# Refining a nanobody against a glutaredoxin-related protein

The target is a glutaredoxin-related protein from Amygdalobacter, possibly a single domain of it. The site spans helices, strands and loops, mixing hydrophobic side chains with charged, mostly acidic ones.

Target sequence: MIKVYGMPTCPDCVFVDEQIKDNANFQIIDIGANVRNLREFLSLRDKLEAFLEAKKAGSIGIPCFMLEDGTVSLNPAVVGLKQRTEADVIKGQACSLDGTGC

Starting nanobody (VHH), 119 residues: QVQLVESGGGLVQAGGSLRLSCAASGITDSIYNMGWYRQAPGKERELVAGILIFIDRTYYADSVKGRFTISRDNAKNTVYLQMNSLKPEDTAVYYCAAQSTTPSQRRYWGQGTQVTVSS

This is the structural model for those sequences.
């Protein structure tokens, strides 16, 4: 089961959630719902190089995918999902300081 | 560099138990994920179980849930796989794996230990 760290107020997370809503291979972990989920996510974010570019961009680093083998990626394509496009972003729903993603 | 040495494999009758051990040595302080994979003849290597060290979370393949338990002894840099209620389908070479935060979540492998479950 692939874990997806995110939250409902993140447009990139919502875009991913719509793609997986009927897919039992994915488990959504809402980091806004309780502090244990947030601490779990932050432990990954603080230590993995996968978050280096997100940190530079002022992004949270969500949606974050943990593969079944424990590998972590911020790229939806690694789990066969589409990323929100530039057309989707022009509606002013960016989550980062540089206006890109969450 | 990380080196992994497995032990505890062998021959056991169906319904029996074995305990595998994996000792990690070398530069181990960036390891965040340790686990076990298995490969039967003619099959792809598959995940069995793992432990995410920084968040102390375990994970299992569906085929072994409730029968296998992964644990670790941080003082010895050792991970264990307790295998109970063994089935002939569990027959494989079992590999320990460790994944490091740097560089880029690199994965290291042991040499493997044979587990054979007779009916």
């Amino acid at each position: 089961m692939i874990k997806v760290y995110g939250m409902p107020t993140c447009p990139d997370c919502v875009f991913v959630d719509e793609q997986i809503k009927d897919n039992a291979n994915f488990q959504i972990i809402d980091i806004g719902a309780n502090v244990r989920n947030l601490r779990e996510f932050l432990s990954l974010r603080d230590k993995l190089e996968a978050f280096l570019e997100a940190k530079k961009a002022g992004s949270i680093g969500i949606p974050c995918f943990m593969l079944e083998d424990g590998t972590v990626s911020l790229n939806p394509a690694v789990v066969g999902l589409k990323q929100r496009t530039e057309a989707d972003v022009i509606k002013g729903q960016a989550c980062s300081l540089d206006g890109t993603g969450c | 560099q990380v080196q992994l040495v497995e032990s505890g494999g062998g021959l056991v009758q169906a319904g029996g138990s074995l305990r595998l051990s994996c000792a990690a040595s070398g530069i181990t302080d960036s390891i965040y994920n340790m686990g076990w994979y298995r490969q039967a003849p003619g099959k792809e290597r598959e995940l069995v179980a793992g432990i995410l060290i920084f968040i102390d979370r375990t994970y299992y393949a569906d085929s072994v849930k409730g029968r296998f338990t992964i644990s670790r002894d941080n003082a010895k840099n050792t991970v264990y796989l307790q295998m109970n209620s063994l089935k002939p389908e569990d027959t494989a070479v079992y590999y320990c794996a460790a994944q490091s935060t740097t560089p880029s979540q690199r994965r290291y492998w042991g040499q493997g230990t044979q587990v054979t479950v007779s009916s």

Numbering is sequential along each chain, not by an antibody scheme. Nothing here is measured at the bench: both structures and outcomes are computed.

Initially, the binder's CDR1 loop meets the target's Leu48, Asp69 and Gly70, CDR2 lies against Glu40, Lys47 and Met66, and CDR3 reaches from Glu49 to Val72. Each round makes substitutions in the working design, the best one so far.

## 1. R57P

What happens when R57P puts proline into CDR2? The design ranks worse, and Arg57 stays. Arginine forms a salt bridge with the target's Glu40, though it also sits near the like-charged Lys3. Proline only packs against Glu40, and the binder's Tyr59 loses its contacts with target Asp69, so the cost may come from proline constraining the backbone.

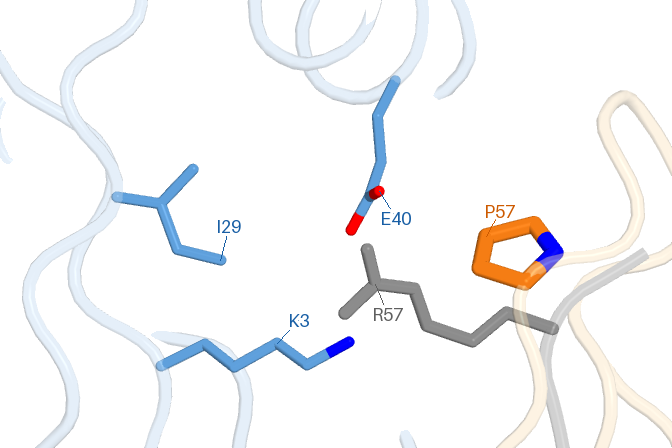
R57P is shown with the old side chain in gray, the new in orange, and target Lys3, Ile29 and Glu40 in blue. Each close-up shows one of several predicted models, with close polar atoms joined by dashes; the text goes by what most predictions agree on, which may be fewer bonds.

## 2. F54E

How does an acid fare in CDR2, with F54E? It is predicted to be harmless but no improvement, and is not kept. Phe54 rests against the target's Lys47; glutamate preserves that contact and adds a salt bridge. Elsewhere, the binder's Tyr37 gains a hydrogen bond to the target's Asp69 backbone while Asn33 and Tyr59 lose theirs, so gains and losses may cancel.

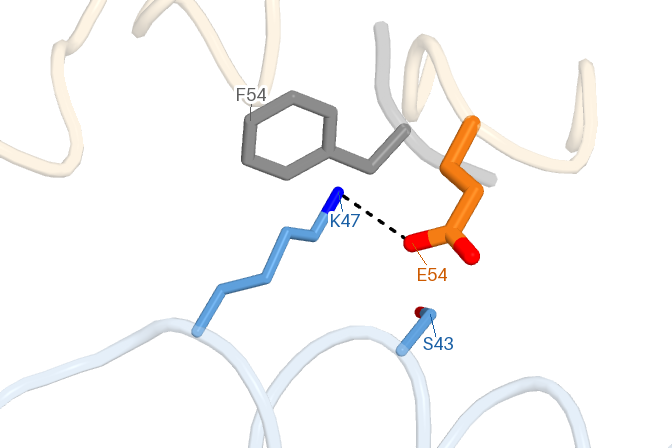
F54E appears beside target Ser43 and Lys47.

## 3. I55D and T102P

What comes of pairing I55D in CDR2 with T102P in CDR3? The pair ranks far worse and is dropped. Ile55 and Thr102 lie against the target's Glu40 and Glu49, respectively, but the variant cannot be placed reliably. Aspartate could repel Glu40, or proline could distort CDR3; their effects cannot be separated.

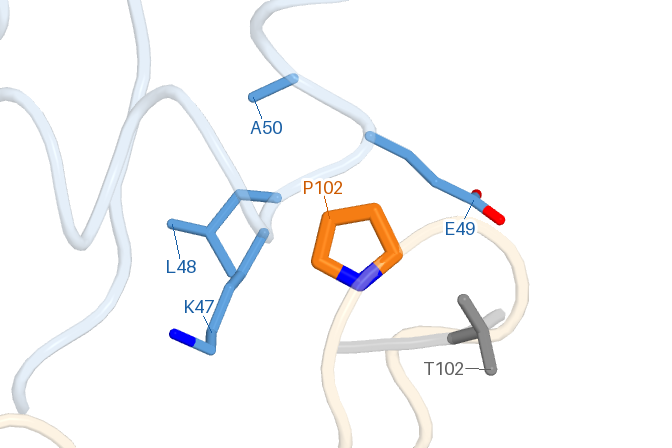
T102P is overlaid on the earlier pose, near target Lys47, Leu48, Glu49 and Ala50.

## 4. Y32P

How does CDR1 respond to Y32P? The substitution is computed to be highly unfavorable and is discarded. Tyr32 covers the target's Leu48 and hydrogen-bonds to the Gly70 backbone. No dependable pose emerges with proline, which presumably lacks the reach for either contact and may also bend the loop.

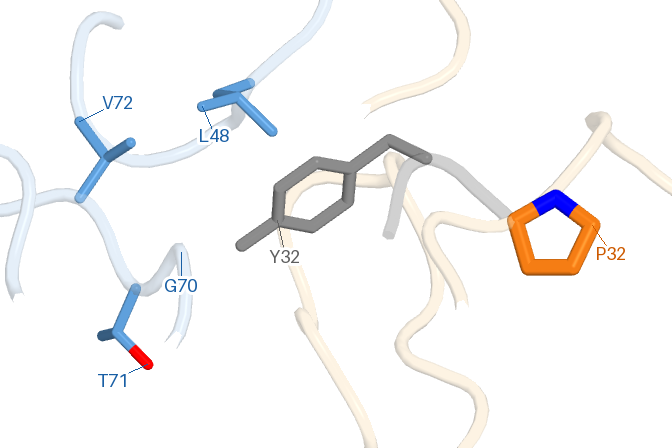
Y32P is laid onto the earlier pose, beside target Leu48, Gly70, Thr71 and Val72.

## 5. F54L

What if F54L trades CDR2's aromatic ring for a branched aliphatic chain? This is expected to enhance affinity, and Leu54 enters the working design. Where phenylalanine contacts the target's Lys47, leucine meets both Lys47 and Leu44, and the binder's Leu52 gains contact with target Gly70. Leucine's shape probably fits this helical surface more closely.

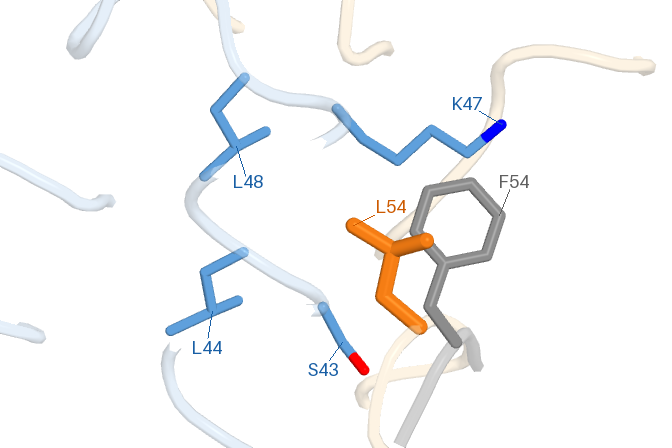
F54L is shown with target Ser43, Leu44, Lys47 and Leu48.

## 6. L54R

And a positive charge at the same position, through L54R? The design ranks far worse, so leucine remains. The variant has no trustworthy pose, but arginine would bring its charge to where leucine meets the target's Leu44 and Lys47. Repulsion from Lys47 is plausible, especially since glutamate is tolerated here.

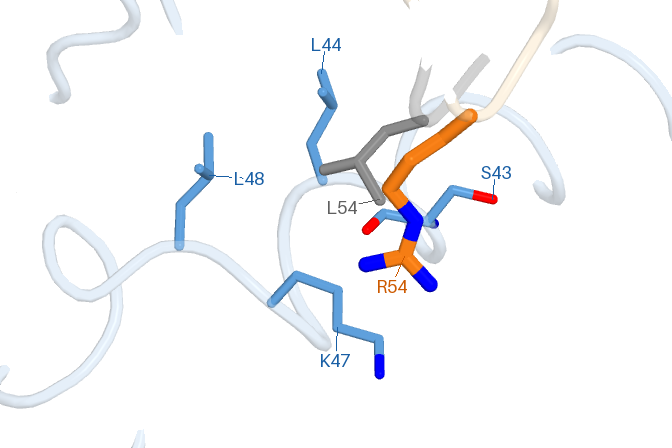
L54R is superimposed on the earlier pose, with target Leu44, Lys47 and Leu48.

## 7. Y32W

What does a larger ring do in CDR1, with Y32W? It is predicted to be harmful, and Tyr32 is retained. Tryptophan spreads beyond the target's Leu48 to Leu44 and Gly70, but gives up tyrosine's hydrogen bond to the Gly70 backbone. The binder's Leu52 also loses touch with Gly70. Broader packing apparently does not repay those losses.

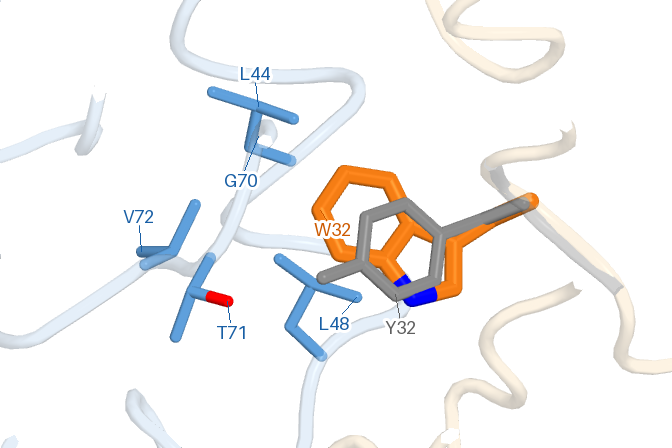
Y32W appears among target Leu44, Leu48, Gly70, Thr71 and Val72.

## 8. L54V and I55H

How do the neighboring CDR2 substitutions L54V and I55H fare together? They rank far worse and are set aside. Leu54 and Ile55 share the target's Leu44, and also touch Lys47 and Glu40, respectively. Valine is shorter and histidine more polar, so either might spoil that packing, though the variant's placement is too uncertain to tell.

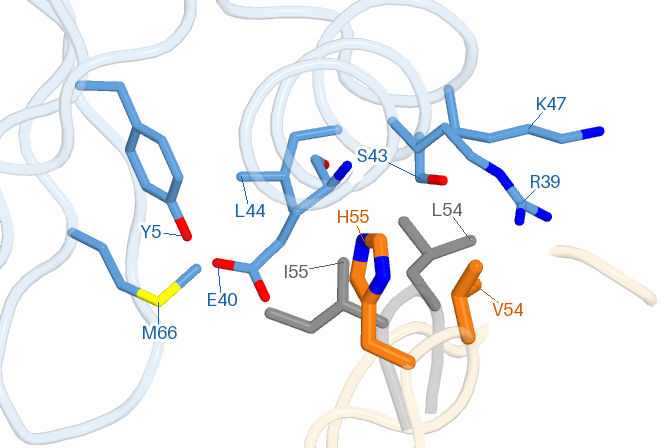
L54V and I55H are overlaid on the earlier pose, near target Glu40, Leu44, Lys47 and Met66.

## 9. P103Y

What follows when P103Y replaces CDR3's proline? The design ranks better, and Tyr103 is carried forward. Both residues only graze the target's Glu49, so direct contact does not explain the gain. Nearby, the binder's Thr101 makes a backbone-to-backbone hydrogen bond with Glu49, replacing one from Ser104, while framework Leu47 gains contact with target Asp69. Removing proline may let the loop settle differently.

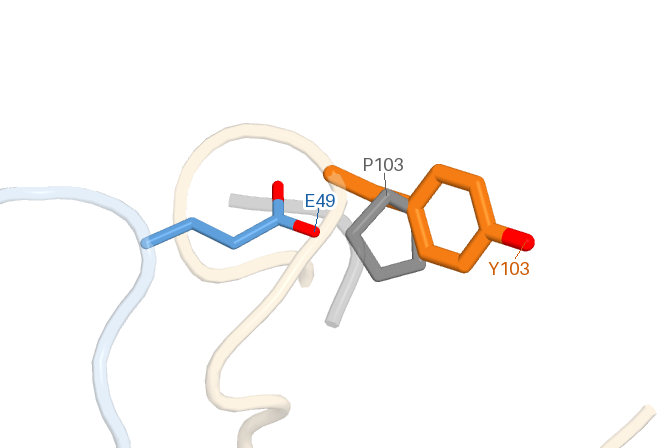
P103Y is shown next to target Glu49.

## 10. Q99L

How does Q99L, a polar-to-hydrophobic swap in CDR3, turn out? It is expected to reduce affinity sharply and is not adopted. Gln99 hydrogen-bonds to the target's Thr71, which leucine's side chain cannot do. That loss is a likely contributor, although there is no reliable pose to inspect.

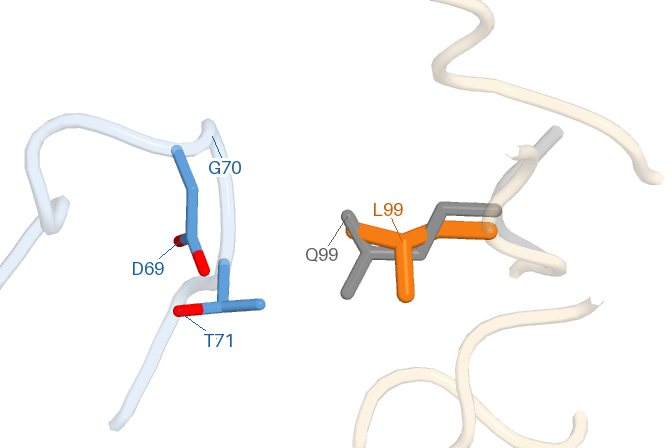
Q99L appears with target Asp69, Gly70 and Thr71.

## 11. Y32N and I55Y

What about Y32N in CDR1 alongside I55Y in CDR2? The combination is computed to be strongly unfavorable, and neither is kept. Asparagine may be too short to span the target's Leu48 and Gly70 as Tyr32 does, while tyrosine may crowd Ile55's place against target Glu40 and Leu44. With the pose unresolved, either or both could be responsible.

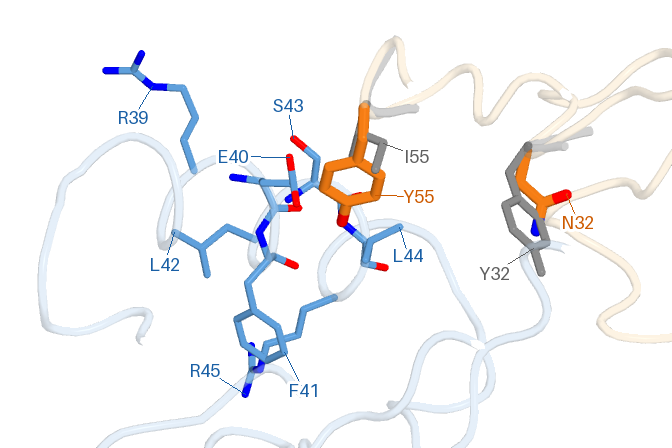
The Y32N and I55Y variant is laid onto the earlier pose, with target Arg39 through Arg45.

## 12. T102S and Q105N

What happens when T102S and Q105N each trim a carbon from CDR3? The pair ranks worse and is left behind. Thr102 packs against the target's Glu49, which serine merely brushes. Gln105 rests on target Val72 and hydrogen-bonds to its backbone, whereas asparagine makes no lasting contact. The binder's Tyr32 and Arg107 also lose hydrogen bonds to the target backbone. Lost reach is a plausible cause, but this round isolates neither substitution.

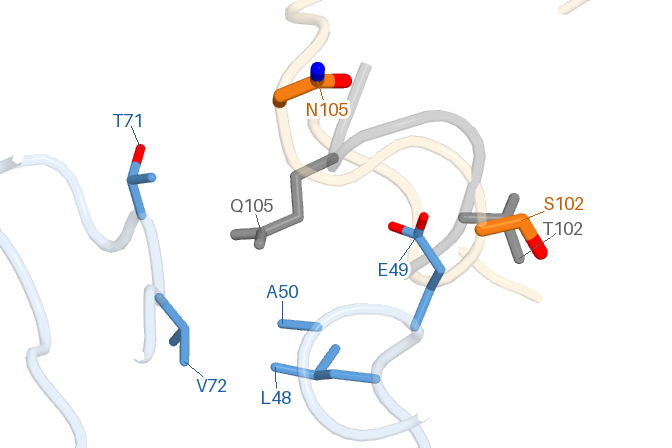
T102S and Q105N are shown with target Leu48, Glu49, Thr71 and Val72.

## 13. Y59A

What is the effect of Y59A, which cuts a CDR2 side chain to a methyl group? The design ranks far worse, so Tyr59 stays. Tyrosine both leans on the target's Asp69 and hydrogen-bonds to its backbone. Alanine probably can do neither, and the variant finds no convincing position on the target.

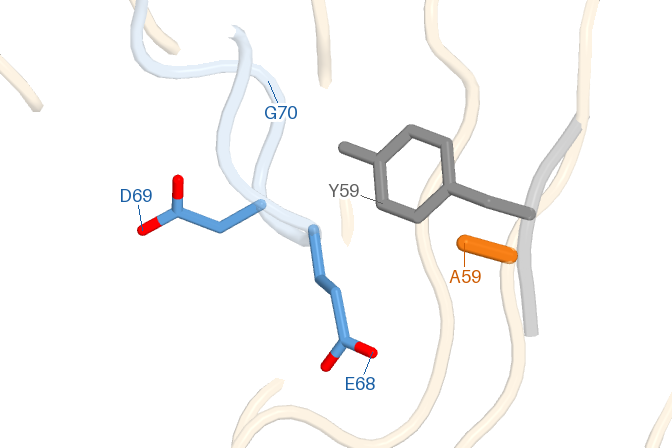
Y59A appears beside target Glu68, Asp69 and Gly70.

## 14. R57S and S104D

How does the binder fare with R57S in CDR2 and S104D in CDR3? Together they are predicted to be helpful, and both join the working design. Serine gives up arginine's salt bridge with the target's Glu40, but removes a positive charge beside Lys3, which it only skims. Binder position 104 has no consistent target contact before or after, though packing against target Glu49 shifts from Thr102 to Tyr103. Relief of repulsion, a CDR3 adjustment, or both could account for the gain.

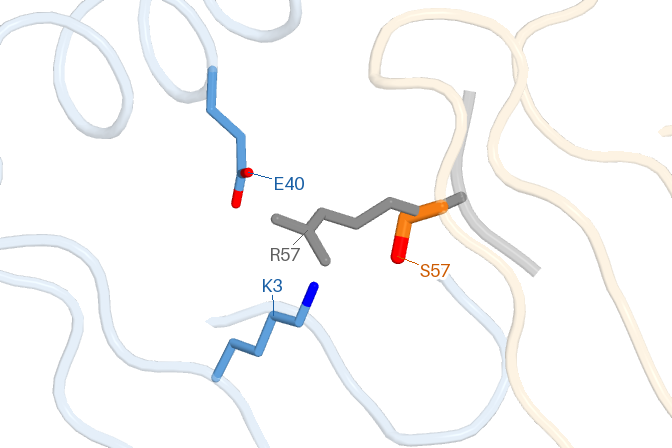
R57S is shown with target Lys3 and Glu40.

## 15. T102S

What does T102S do by itself? The ranking is about the same, and Thr102 remains. In the current CDR3, either residue scarcely reaches the target's Glu49. This points toward Q105N as the costly substitution in round 12, though the working design has changed since then.

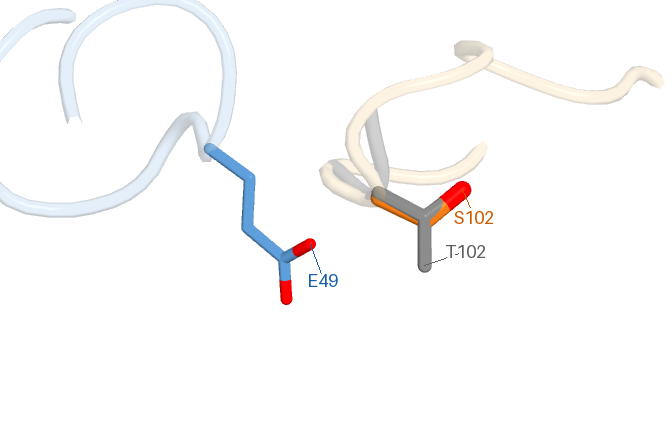
T102S appears near target Glu49.

## 16. Q99L

How does Q99L behave in the updated working design? It ranks worse, by less than before, and Gln99 is kept. Leucine packs against the target's Gly70 and Thr71 but forfeits the hydrogen bond to Thr71. The binder's Asn33 also loses its bond to the target's Asp69 backbone, while Tyr37 gains one. Hydrophobic contact seems an inadequate replacement for glutamine's polar one.

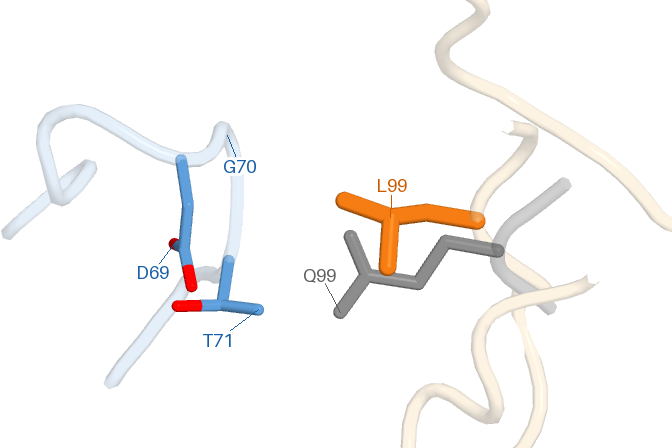
Q99L is drawn alongside target Asp69, Gly70 and Thr71.

## 17. T102R and Y103K

What if T102R and Y103K add two positive charges to CDR3? The pair is computed to be roughly neutral and is not carried forward. Arginine packs against the target's Glu49 more than threonine does. Lysine keeps Tyr103's packing and backbone hydrogen bond with Glu49, and also reaches the target's Leu52. Neither forms a salt bridge, which may be why complementary charge brings no advantage.

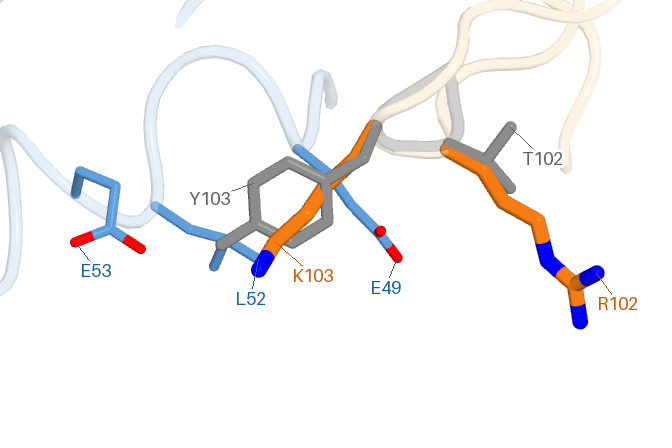
T102R and Y103K are shown with target Glu49, Leu52 and Glu53.

## 18. N33Y and T101W

How do two aromatics fare, N33Y in CDR1 and T101W in CDR3? They are predicted to be very harmful and are rejected. Asn33 hydrogen-bonds to the target's Asp69 backbone, while Thr101 nestles against target Lys47 and Leu48 and pairs its backbone with Glu49. Either large ring might crowd these close contacts, but no credible pose shows which.

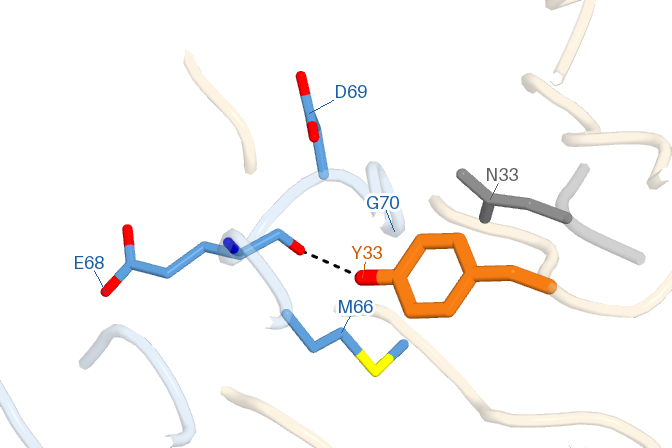
N33Y is overlaid on the earlier pose, near target Met66, Glu68, Asp69 and Gly70.

## 19. N33R

What does N33R do on its own in CDR1? The design ranks far worse, and Asn33 stays. Arginine preserves the hydrogen bond to the target's Asp69 backbone and adds contact with Gly70. However, binder Tyr59 loses its bond to Asp69, Leu47 its packing there, and Ile55 its contact with target Leu44. The longer side chain may unsettle the surrounding interface.

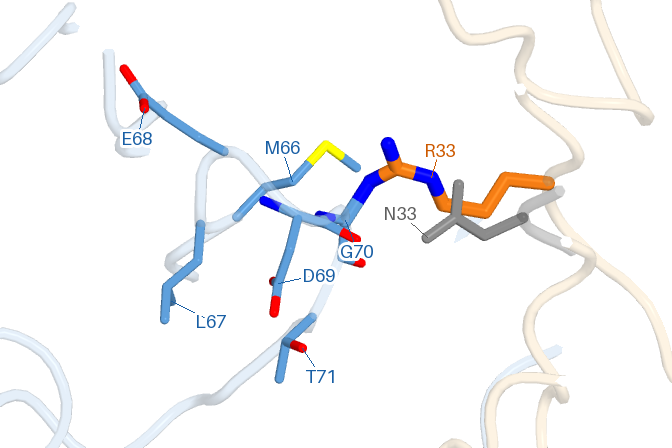
N33R appears with target Met66 through Thr71.

## The resulting design

The best design carries F54L, R57S, P103Y and S104D. It ranks far better than the start, and its interface is predicted with confidence.

Final sequence: QVQLVESGGGLVQAGGSLRLSCAASGITDSIYNMGWYRQAPGKERELVAGILILIDSTYYADSVKGRFTISRDNAKNTVYLQMNSLKPEDTAVYYCAAQSTTYDQRRYWGQGTQVTVSS

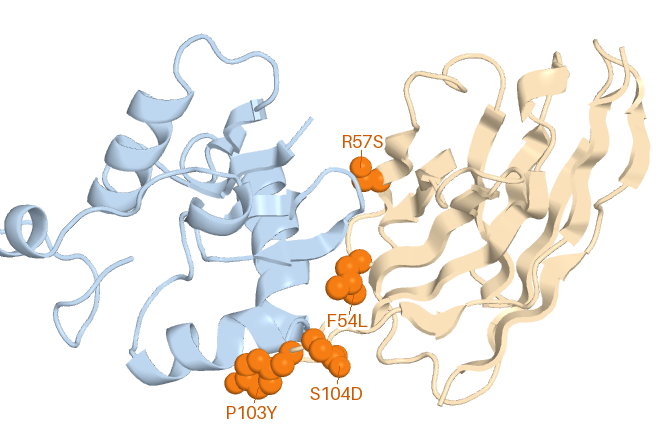
The whole final complex shows the target in pale blue and the binder in pale orange, with side chains that differ from the start as orange spheres.

## What this target wants from a binder

The predictions favor a hydrogen-bond network around the target's Asp69 to Val72. The binder's Asn33, Tyr59 and Arg107 bond to the Asp69 backbone, with Arg107 adding a salt bridge. Its Tyr32, Gln99 and Gln105 bond to target Gly70, Thr71 and Val72, respectively. These positions appear to need both a polar group and a suitable length.

Against the helix bearing the target's Leu44, the predictions favor medium-sized aliphatic side chains, the binder's Leu54 and Ile55, with its Leu52 covering target Met66. Target Glu49 is held through the backbone of the binder's Thr101 and Tyr103, and the side chains at 102 and 103 tolerate some variety. Binder Ser57 and Asp104 are favored as a pair.

On the binder, the predictions argue against proline at 32 or 57, tryptophan at 32, arginine at 33 or 54, alanine at 59 and leucine at 99. At both 32 and 99, extra packing bought at the price of a hydrogen bond ranks worse.